Scientist: The target is an archaeal Trm112 family protein, and the binder is a nanobody. What sort of site does it cover?

Target sequence: MKRRLMEILACPIDKHYPLDLLVFEEKEEIVEGLLVCSECDRWYPISDEIPQLLPDDLRESMEDLRWLAKWKERVPERVLTSGKPFSLK

Starting nanobody: QVQLQESGGGLVQPGGSLRLSCAASGFSIEFMLMYWVRQAPEKGLEWVSTINFEGSSTYYKDSVKGRFTVSRDNAKNTLYLQMNSLKPEDAAQYYCAAYAYYNGITDFYRGQGTQVTVSS

The two are predicted to dock like this:
């Protein structure tokens, strides 16, 4: 994901802009990271350079929880415990 | 104004192949995140594949990885899903979808879908 994309990305649910960005791994582009909507606390993974900006009805809890567990040491506590649509708690 | 039209579904035997197409209008797919999603009878929507803005990065649900390939042709403004080694559990209505910034609004658009049936 190129950083300039943050200029157009908004929460697919509440349309809040801009999203908050955390970068976990970057080469020429962001490879792994996290997008967070500060209005609704929804989170969206960046995996393999692709921001997965999916609305709630396309999110799968098993995939999301696995991703959160993988990045547990980097994901903010608020997202881990209270993030939407799914959290570790 | 934004429209997505899927085609290429049909009946296939287990182990067979199909190529789905998604013709887009009202926007250029070159600058969009494009998705394939599916819905089996009595089930919710399931994400299948994503292709990034440049088509250089693709991502797949684990259960289809190595069997399905997403691609696009920017000149035809068309998204494709090549489905090989089809299994009965792949039978579903398949939709293409776009996460798109248009006229100051970011939104999620989905087509009408195309049916894939896998039967022995």
């Amino acid at each position: 994901m190129k950083r300039r994309l943050m200029e157009i990305l908004a929460c697919p649910i509440d349309k809040h802009y801009p999203l908050d960005l955390l970068v976990f791994e970057e080469k020429e582009e962001i490879v792994e990271g996290l997008l967070v909507c500060s209005e609704c606390d929804r989170w969206y993974p960046i995996s393999d350079e692709i921001p997965q900006l999916l609305p709630d009805d396309l999110r799968e809890s098993m995939e999301d929880l696995r991703w959160l567990a993988k990045w547990k040491e980097r994901v903010p506590e608020r997202v881990l415990t209270s993030g939407k649509p799914f959290s570790l708690k | 104004q934004v429209q997505l039209q899927e085609s290429g579904g049909g009946l296939v035997q287990p182990g067979g192949s199909l190529r789905l197409s998604c013709a887009a209008s009202g926007f250029s797919i070159e600058f969009m995140l494009m998705y394939w999603v599916r819905q089996a009878p009595e089930k919710g929507l399931e994400w299948v594949s994503t292709i990034n803005f440049e088509g250089s990065s693709t991502y797949y649900k684990d259960s289809v990885k190595g069997r399905f390939t997403v691609s696009r042709d920017n000149a035809k403004n068309t998204l494709y899903l090549q489905m090989n080694s089809l299994k009965p559990e792949d039978a579903a209505q398949y939709y293409c979808a776009a996460y798109a910034y248009y006229n100051g609004i970011t939104d999620f658009y989905r087509g009408q879908g195309t049916q894939v049936t896998v039967s022995s």

Colleague: The site is mostly loops, with some helix. The target's Ile8 to Pro12 and Ile50 to Leu58 supply a largely nonpolar surface, bordered by charged residues such as Lys15, Glu49 and Glu60. Numbering runs sequentially along each chain, without an antibody scheme. Every structure and effect on binding here is computed rather than measured.

Scientist: What happens when the nanobody takes Tyr35Val, Phe53Met and Tyr99Ile?

Colleague: Predicted affinity decreases, so the starting design remains the incumbent, the best so far. Its Tyr35, in CDR1, hydrogen-bonds to the backbone of target Leu53, while Phe53, in CDR2, rests on target Leu5. Tyr99, in CDR3, meets target Leu9, Pro12 and Leu53 and bonds to the backbone of Ala10. The mutant cannot be placed reliably, but losing both tyrosines' rings and hydroxyls is a plausible cost.

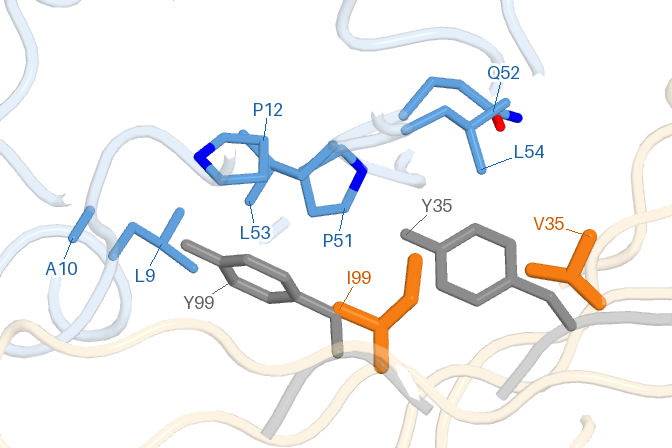
Tyr99Ile and Tyr35Val, with old side chains gray, new ones orange, and target residues including Ala10, Pro12 and Leu53 blue. In every panel, a dashed line is a polar contact in that particular model; the description keeps to bonds found in a majority of the models.

Scientist: What about Ser57Arg with Ile105Thr?

Colleague: Predicted affinity increases, and this mutant becomes the incumbent. In CDR2, Ser57 hydrogen-bonds to target Glu49 and touches Ile50. Arginine lies against both and forms a salt bridge with Glu49, its long, positive side chain suiting an acid beside a nonpolar residue. Binder position 105 has no steady contact before or after, so arginine is the likelier contributor, though it is not tested alone. Meanwhile, binder Asn52 loses contact with target Ile50, and binder Thr106 loses its bond to the backbone of target Ile8.

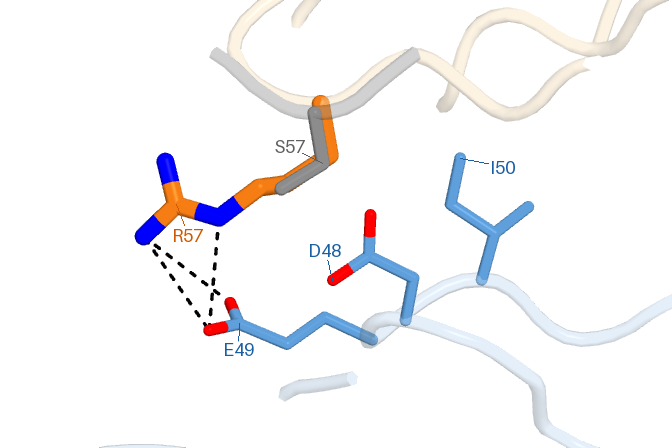
Ser57Arg beside target Asp48, Glu49 and Ile50.

Scientist: How does that design take Arg57Ile and Phe108Trp?

Colleague: Predicted affinity decreases sharply. Isoleucine cannot keep the salt bridge to target Glu49. In CDR3, Phe108 sits against target Leu54, Pro55 and Leu58, where tryptophan may be too bulky. With no dependable model of the mutant complex, both explanations are inferences.

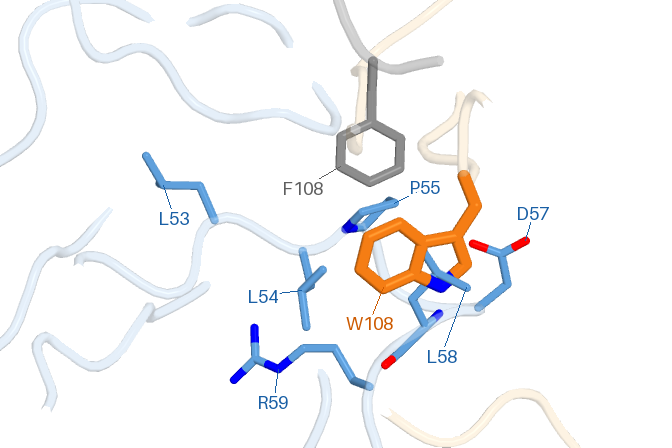
Phe108Trp overlaid on the incumbent's pose, near target Leu54, Pro55 and Leu58.

Scientist: And Leu33Ile together with Arg57Glu?

Colleague: There is a large decrease in predicted affinity, and the binding position is uncertain. Glutamate would face target Glu49 with a like charge, probably turning attraction into repulsion. Binder Leu33, in CDR1, touches target Pro51, and isoleucine's different branching might disturb that fit.

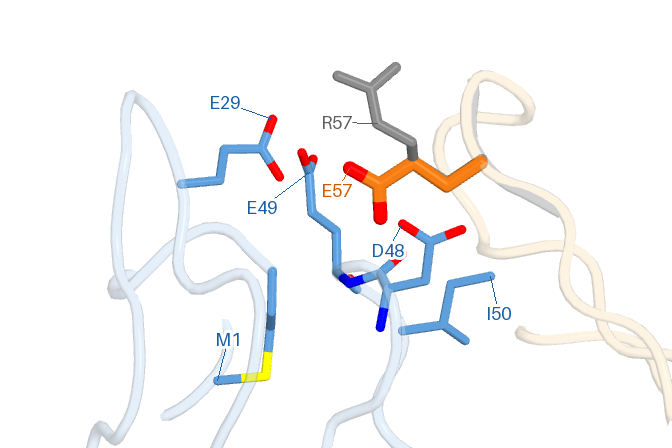
Arg57Glu superimposed on the incumbent's pose, with target Asp48, Glu49 and Ile50.

Scientist: What do Tyr35Asp, Thr58Ile and Thr106Trp do?

Colleague: They greatly decrease predicted affinity, leaving no trustworthy pose. Aspartate would put a charge where binder Tyr35 lies against target Leu54. Binder Thr106 has a backbone hydrogen bond with target Lys15, which a bulky tryptophan could displace. Binder Thr58 only grazes target Asp48 and Ile50, so its contacts say little.

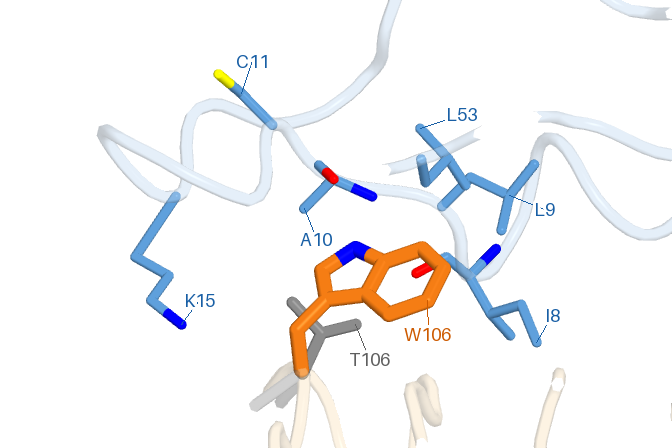
Thr106Trp laid over the incumbent's pose, near target Ile8, Ala10 and Lys15.

Scientist: Suppose Arg57Ser restores the serine, alongside Tyr101Phe.

Colleague: Predicted affinity decreases. Serine regains its hydrogen bond to target Glu49 and still touches Ile50, but the salt bridge is gone. In CDR3, either ring at position 101 contacts target Ile8. The lost charge pair therefore seems the more likely cause, and the incumbent keeps Arg57.

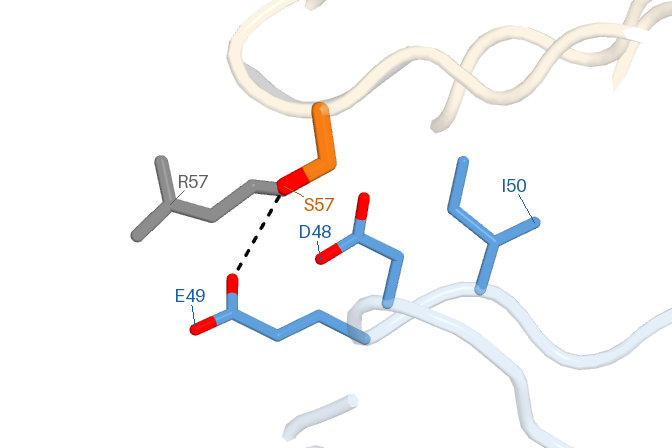
Arg57Ser next to target Asp48, Glu49 and Ile50.

Scientist: How does a mutant with Tyr35Val, Tyr99Phe and Asp107Ala fare?

Colleague: Its predicted affinity decreases steeply. The changes remove the hydroxyls that bond to the target backbone at Leu53 and Ala10, along with the CDR3 carboxylate that pairs with target Lys15. Such directional contacts may help align the nonpolar surfaces, although the mutant's own arrangement is unresolved.

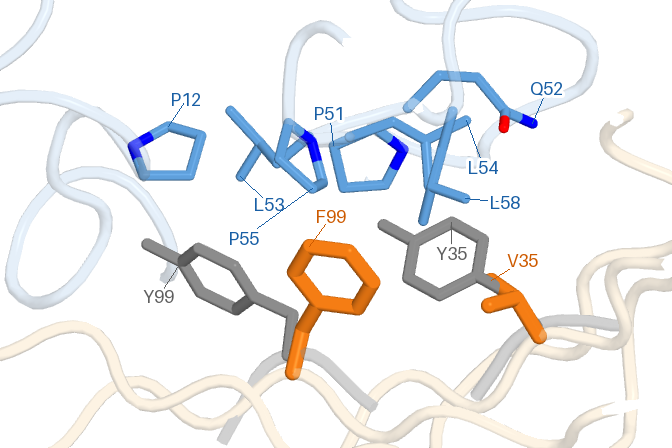
Tyr99Phe and Tyr35Val among target Pro12, Leu53, Leu54 and Pro55.

Scientist: What of Tyr35Phe, Glu54Ser and Tyr99Arg?

Colleague: Predicted affinity decreases by a wide margin, with no reliable placement. Phenylalanine keeps the ring but cannot bond to the backbone of target Leu53, and arginine would bring charge to the patch around target Leu9 and Pro12. The incumbent's Glu54, in CDR2, lies near target Glu29, but any relief from removing that like charge is evidently insufficient.

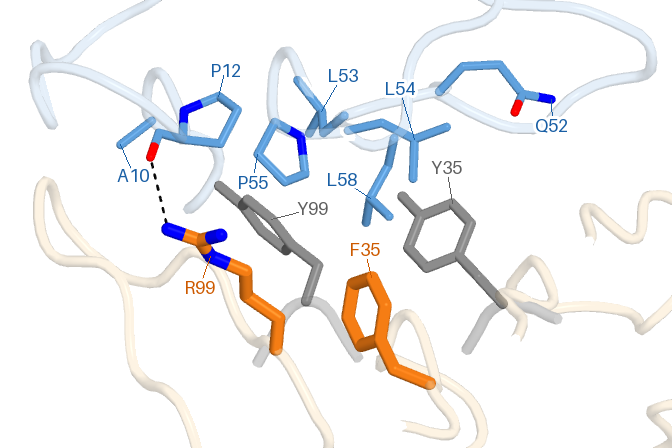
Tyr99Arg and Tyr35Phe with target Ala10, Pro12, Leu53 and Leu54.

Scientist: And if Tyr35Phe comes with Tyr99Trp and Phe108Leu?

Colleague: Again the decrease in predicted affinity is large. These side chains are all hydrophobic, but both tyrosine hydroxyls disappear, position 99 grows, and position 108 offers less surface to target Leu54, Pro55 and Leu58. No convincing pose emerges, so I can only infer that shape and hydrogen bonding matter beyond hydrophobicity.

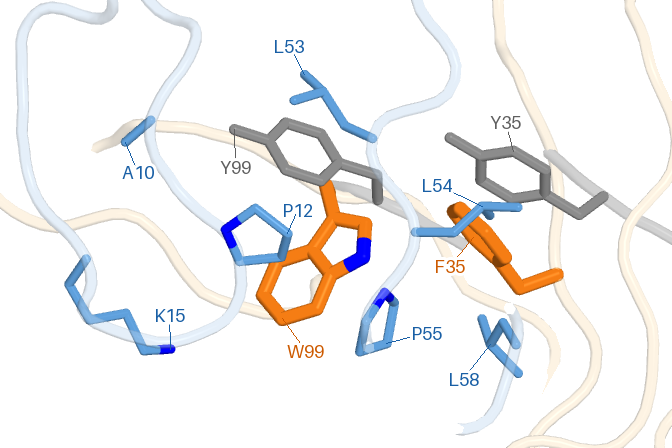
Tyr99Trp and Tyr35Phe near target Ala10, Pro12, Leu53 and Pro55.

Scientist: What follows from Tyr35Val plus Phe53Pro?

Colleague: Predicted affinity decreases markedly, and the complex is poorly defined. Valine cannot supply the hydrogen bond to target Leu53. Proline removes the aromatic ring that meets target Leu5 and restricts the binder's backbone, possibly reshaping CDR2.

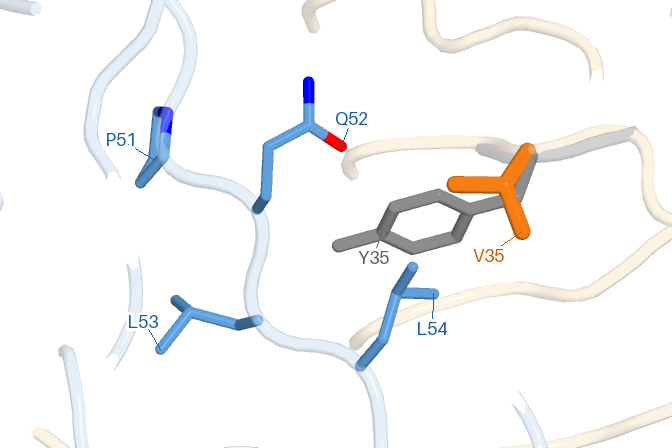
Tyr35Val overlaid on the incumbent's pose, beside target Pro51, Gln52, Leu53 and Leu54.

Scientist: How about Thr50Val and Asp107Asn?

Colleague: That pair decreases predicted affinity. In CDR2, valine preserves threonine's contact with target Ile50 but loses its hydrogen bond to target Gln52. Binder Asn107 only brushes target Lys15, where aspartate makes a salt bridge. Binder Asn52 regains contact with target Ile50, without making up the difference. Both changes roughly preserve shape, which points to polar chemistry as the loss.

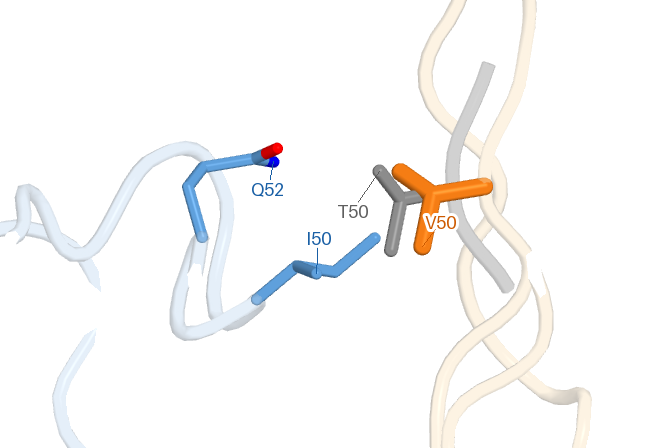
Thr50Val beside target Ile50 and Gln52.

Scientist: What does Arg57Glu do when paired with Tyr101Phe?

Colleague: Predicted affinity decreases strongly. This mutant differs from the earlier one carrying Arg57Ser and Tyr101Phe only at position 57, and its setback is larger. That fits repulsion between glutamate and target Glu49, though the pose is too uncertain to show it.

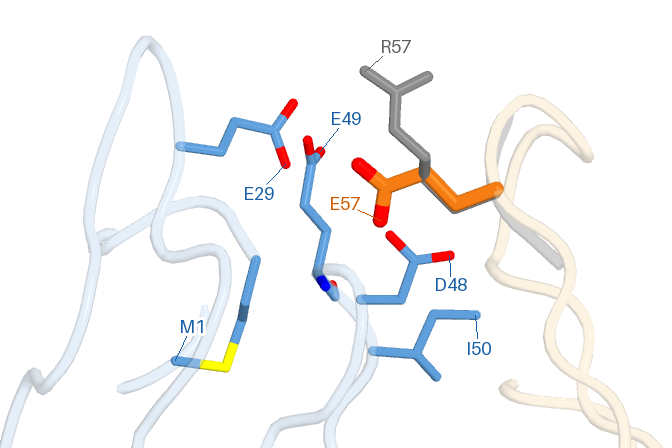
Arg57Glu placed on the incumbent's pose, with target Glu29, Asp48 and Glu49.

Scientist: And Glu54Asp, Ala100Asp and Tyr101Phe?

Colleague: A large decrease in predicted affinity results, without a settled pose. Binder position 54 stays negative near target Glu29, Ala100 has no stable target contact to lose, and position 101 keeps a ring for target Ile8. The contacts don't explain this one, though a new charge might unsettle CDR3.

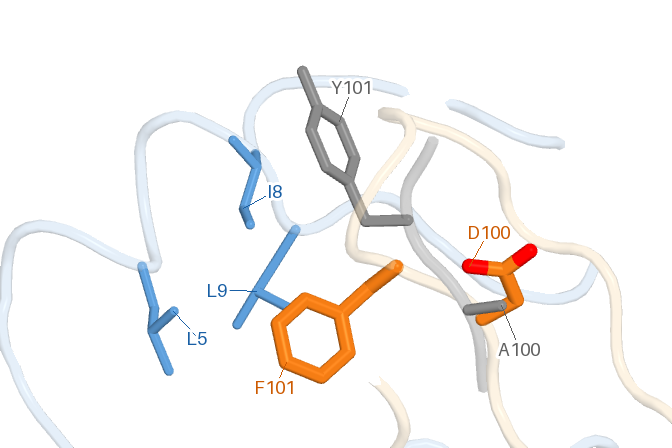
Tyr101Phe and Ala100Asp near target Leu5, Ile8 and Leu9.

Scientist: What if Met32Leu joins Arg57Ser and Tyr101Phe?

Colleague: Predicted affinity decreases heavily, and the binder has no clear placement. Serine gives up the salt bridge to target Glu49, but the setback exceeds that of the same mutant without Met32Leu. Binder Met32 makes no persistent target contact, so its role may be indirect, perhaps supporting the shape of CDR1.

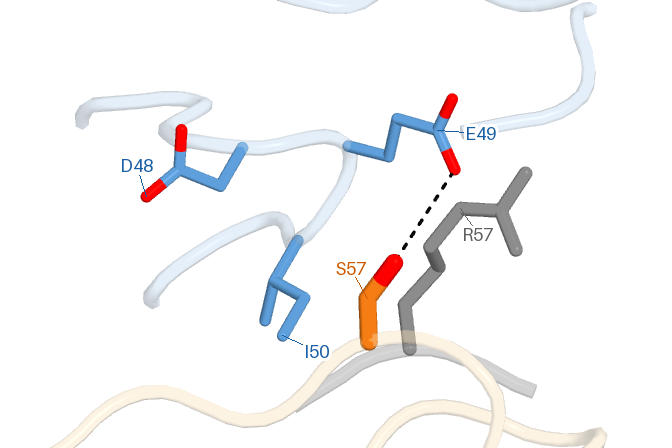
Arg57Ser with target Asp48, Glu49 and Ile50.

Scientist: How do Tyr99Met, Tyr101Phe and Thr106Ala turn out?

Colleague: Predicted affinity increases greatly, and all three enter the incumbent alongside Arg57 and Thr105. Binder Met99 keeps contact with target Pro12 and reaches Pro55, giving up tyrosine's contacts with Leu9 and Leu53 and its bond to Ala10. Binder Phe101 now covers target Leu9 and Leu53 as well as Ile8. Binder Ala106 nestles against target Ala10 and retains the backbone hydrogen bond with Lys15.

Elsewhere, binder Leu33 gains contact with target Leu53, and binder Thr50 settles against target Gln52. Salt bridges from binder Lys61 and Arg110 to target Glu63 and Asp57, respectively, are lost. Flexible methionine may leave room for phenylalanine to spread across the nonpolar patch, which would explain why Phe101 reaches only target Ile8 in the earlier mutant with a clear pose. No single change can take the credit.

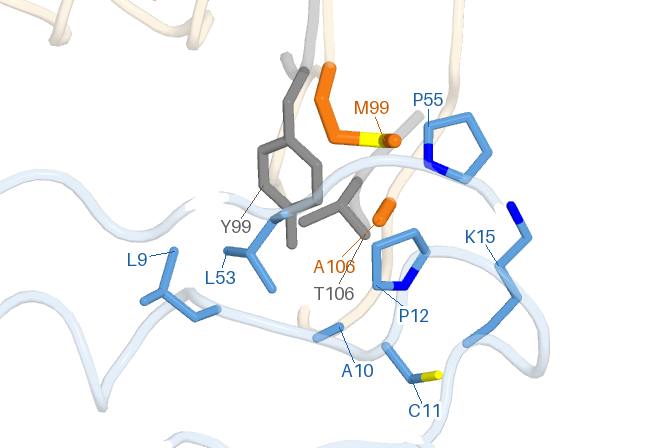
Tyr99Met and Thr106Ala among target Ala10, Pro12, Lys15 and Pro55.

Scientist: From there, what do Met99Asp and Phe101Leu do?

Colleague: They decrease predicted affinity severely. Aspartate would set a charge against target Pro12 and Pro55, which offer it no partner, while leucine may cover target Ile8, Leu9 and Leu53 less fully than a ring. Both readings rest on the incumbent, since the mutant's pose is unreliable.

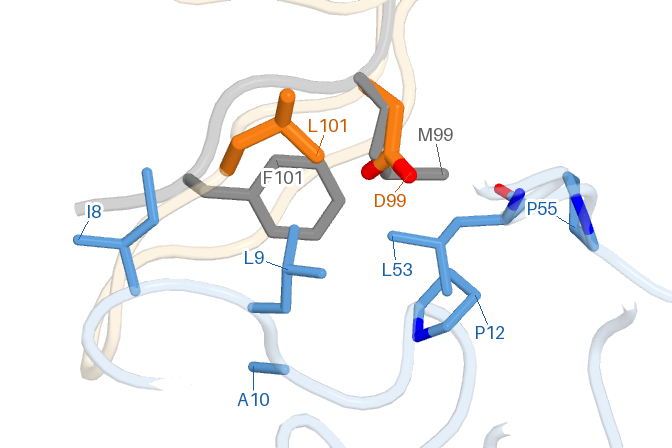
Phe101Leu and Met99Asp with target Ile8, Leu9, Pro12 and Pro55.

Scientist: What about Tyr35Asn, Phe53Leu and Met99Leu?

Colleague: Predicted affinity decreases a great deal, and the geometry is uncertain. Asparagine can form hydrogen bonds but is probably too short to reach the backbone of target Leu53. The leucines might also fit less well, one against target Leu5 and the other against Pro12 and Pro55.

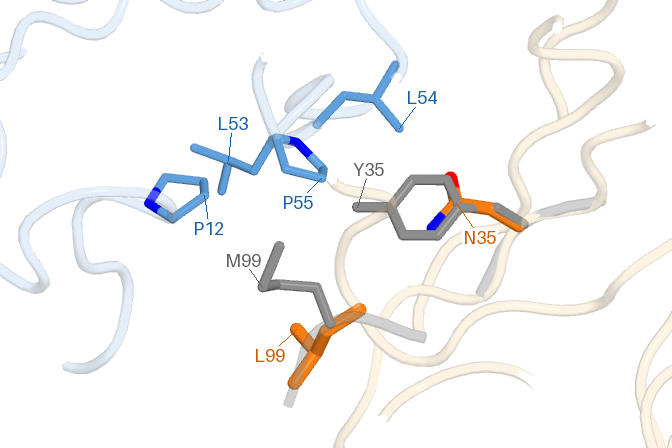
Met99Leu and Tyr35Asn superimposed on the incumbent's pose, near target Pro12, Leu53 and Pro55.

Scientist: And Arg57Glu with Thr105Val?

Colleague: The mutant shows a steep decrease in predicted affinity and cannot be positioned with confidence. Binder Thr105 only skims target Ile8, Ala10 and Lys15, so reversing the charge opposite target Glu49 is the stronger suspect, consistent with the other mutants carrying Glu57.

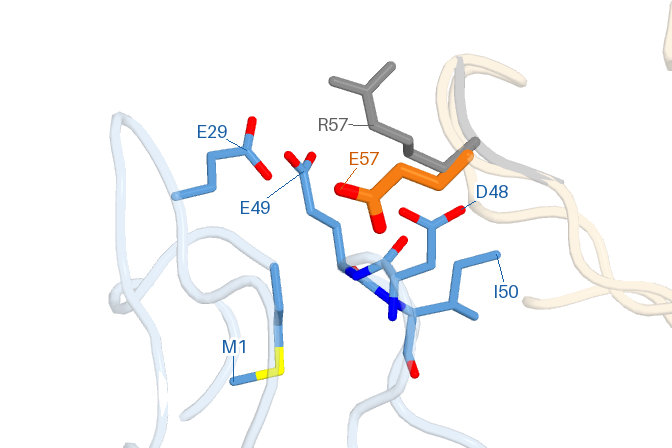
Arg57Glu laid over the incumbent's pose, beside target Asp48, Glu49 and Ile50.

Scientist: What happens with Thr58Ile and Phe108Ile?

Colleague: Predicted affinity decreases, so the incumbent stays. Either residue at binder position 58 makes only glancing contact with target Asp48 and Ile50. Binder Ile108 still meets target Pro55 but no longer reaches Leu58. That lost coverage may outweigh the restored salt bridge between binder Arg110 and target Asp57.

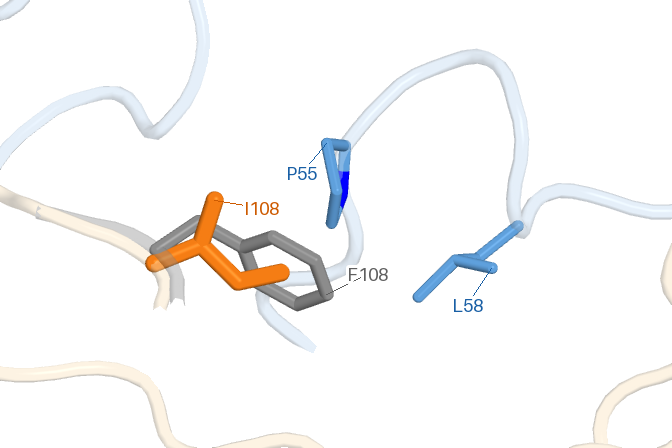
Phe108Ile beside target Pro55 and Leu58.

Scientist: Which design comes out best overall?

Colleague: The one carrying Ser57Arg, Tyr99Met, Tyr101Phe, Ile105Thr and Thr106Ala. Its predicted affinity is far above that of the start, and its modelled interface is moderately confident.

Final nanobody: QVQLQESGGGLVQPGGSLRLSCAASGFSIEFMLMYWVRQAPEKGLEWVSTINFEGSRTYYKDSVKGRFTVSRDNAKNTLYLQMNSLKPEDAAQYYCAAMAFYNGTADFYRGQGTQVTVSS

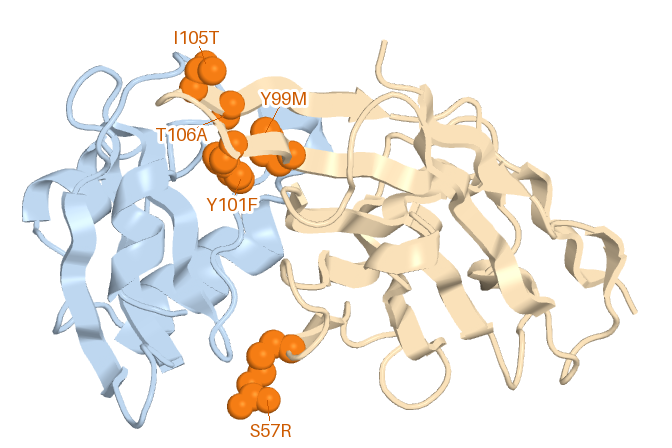
The whole final complex, with the target pale blue, the binder pale orange, and side chains that differ from the start as orange spheres.

Scientist: So what does this target want from a binder?

Colleague: The predictions favor closely fitted nonpolar side chains in CDR3. Met99 covers target Pro12 and Pro55, Phe101 covers target Ile8, Leu9 and Leu53, and a small Ala106 sits on target Ala10, these three being supported as a set. Phe108 spans target Pro55 and Leu58, and in CDR2, Phe53 covers target Leu5.

They also favor specific polar partners: binder Tyr35 for the backbone of target Leu53, binder Thr50 for target Gln52, and a long, positive Arg57 for target Glu49. Keeping binder Asp107 looks prudent, though its salt bridge to target Lys15 is not among the final design's contacts.

They disfavor an acid at binder position 57, a charge at 99, and swapping Phe108 for a larger or smaller side chain. Every mutant replacing Tyr35 also loses predicted affinity, even when a ring remains. Because the changes come in groups, these preferences are firmer for the combinations than for any one residue.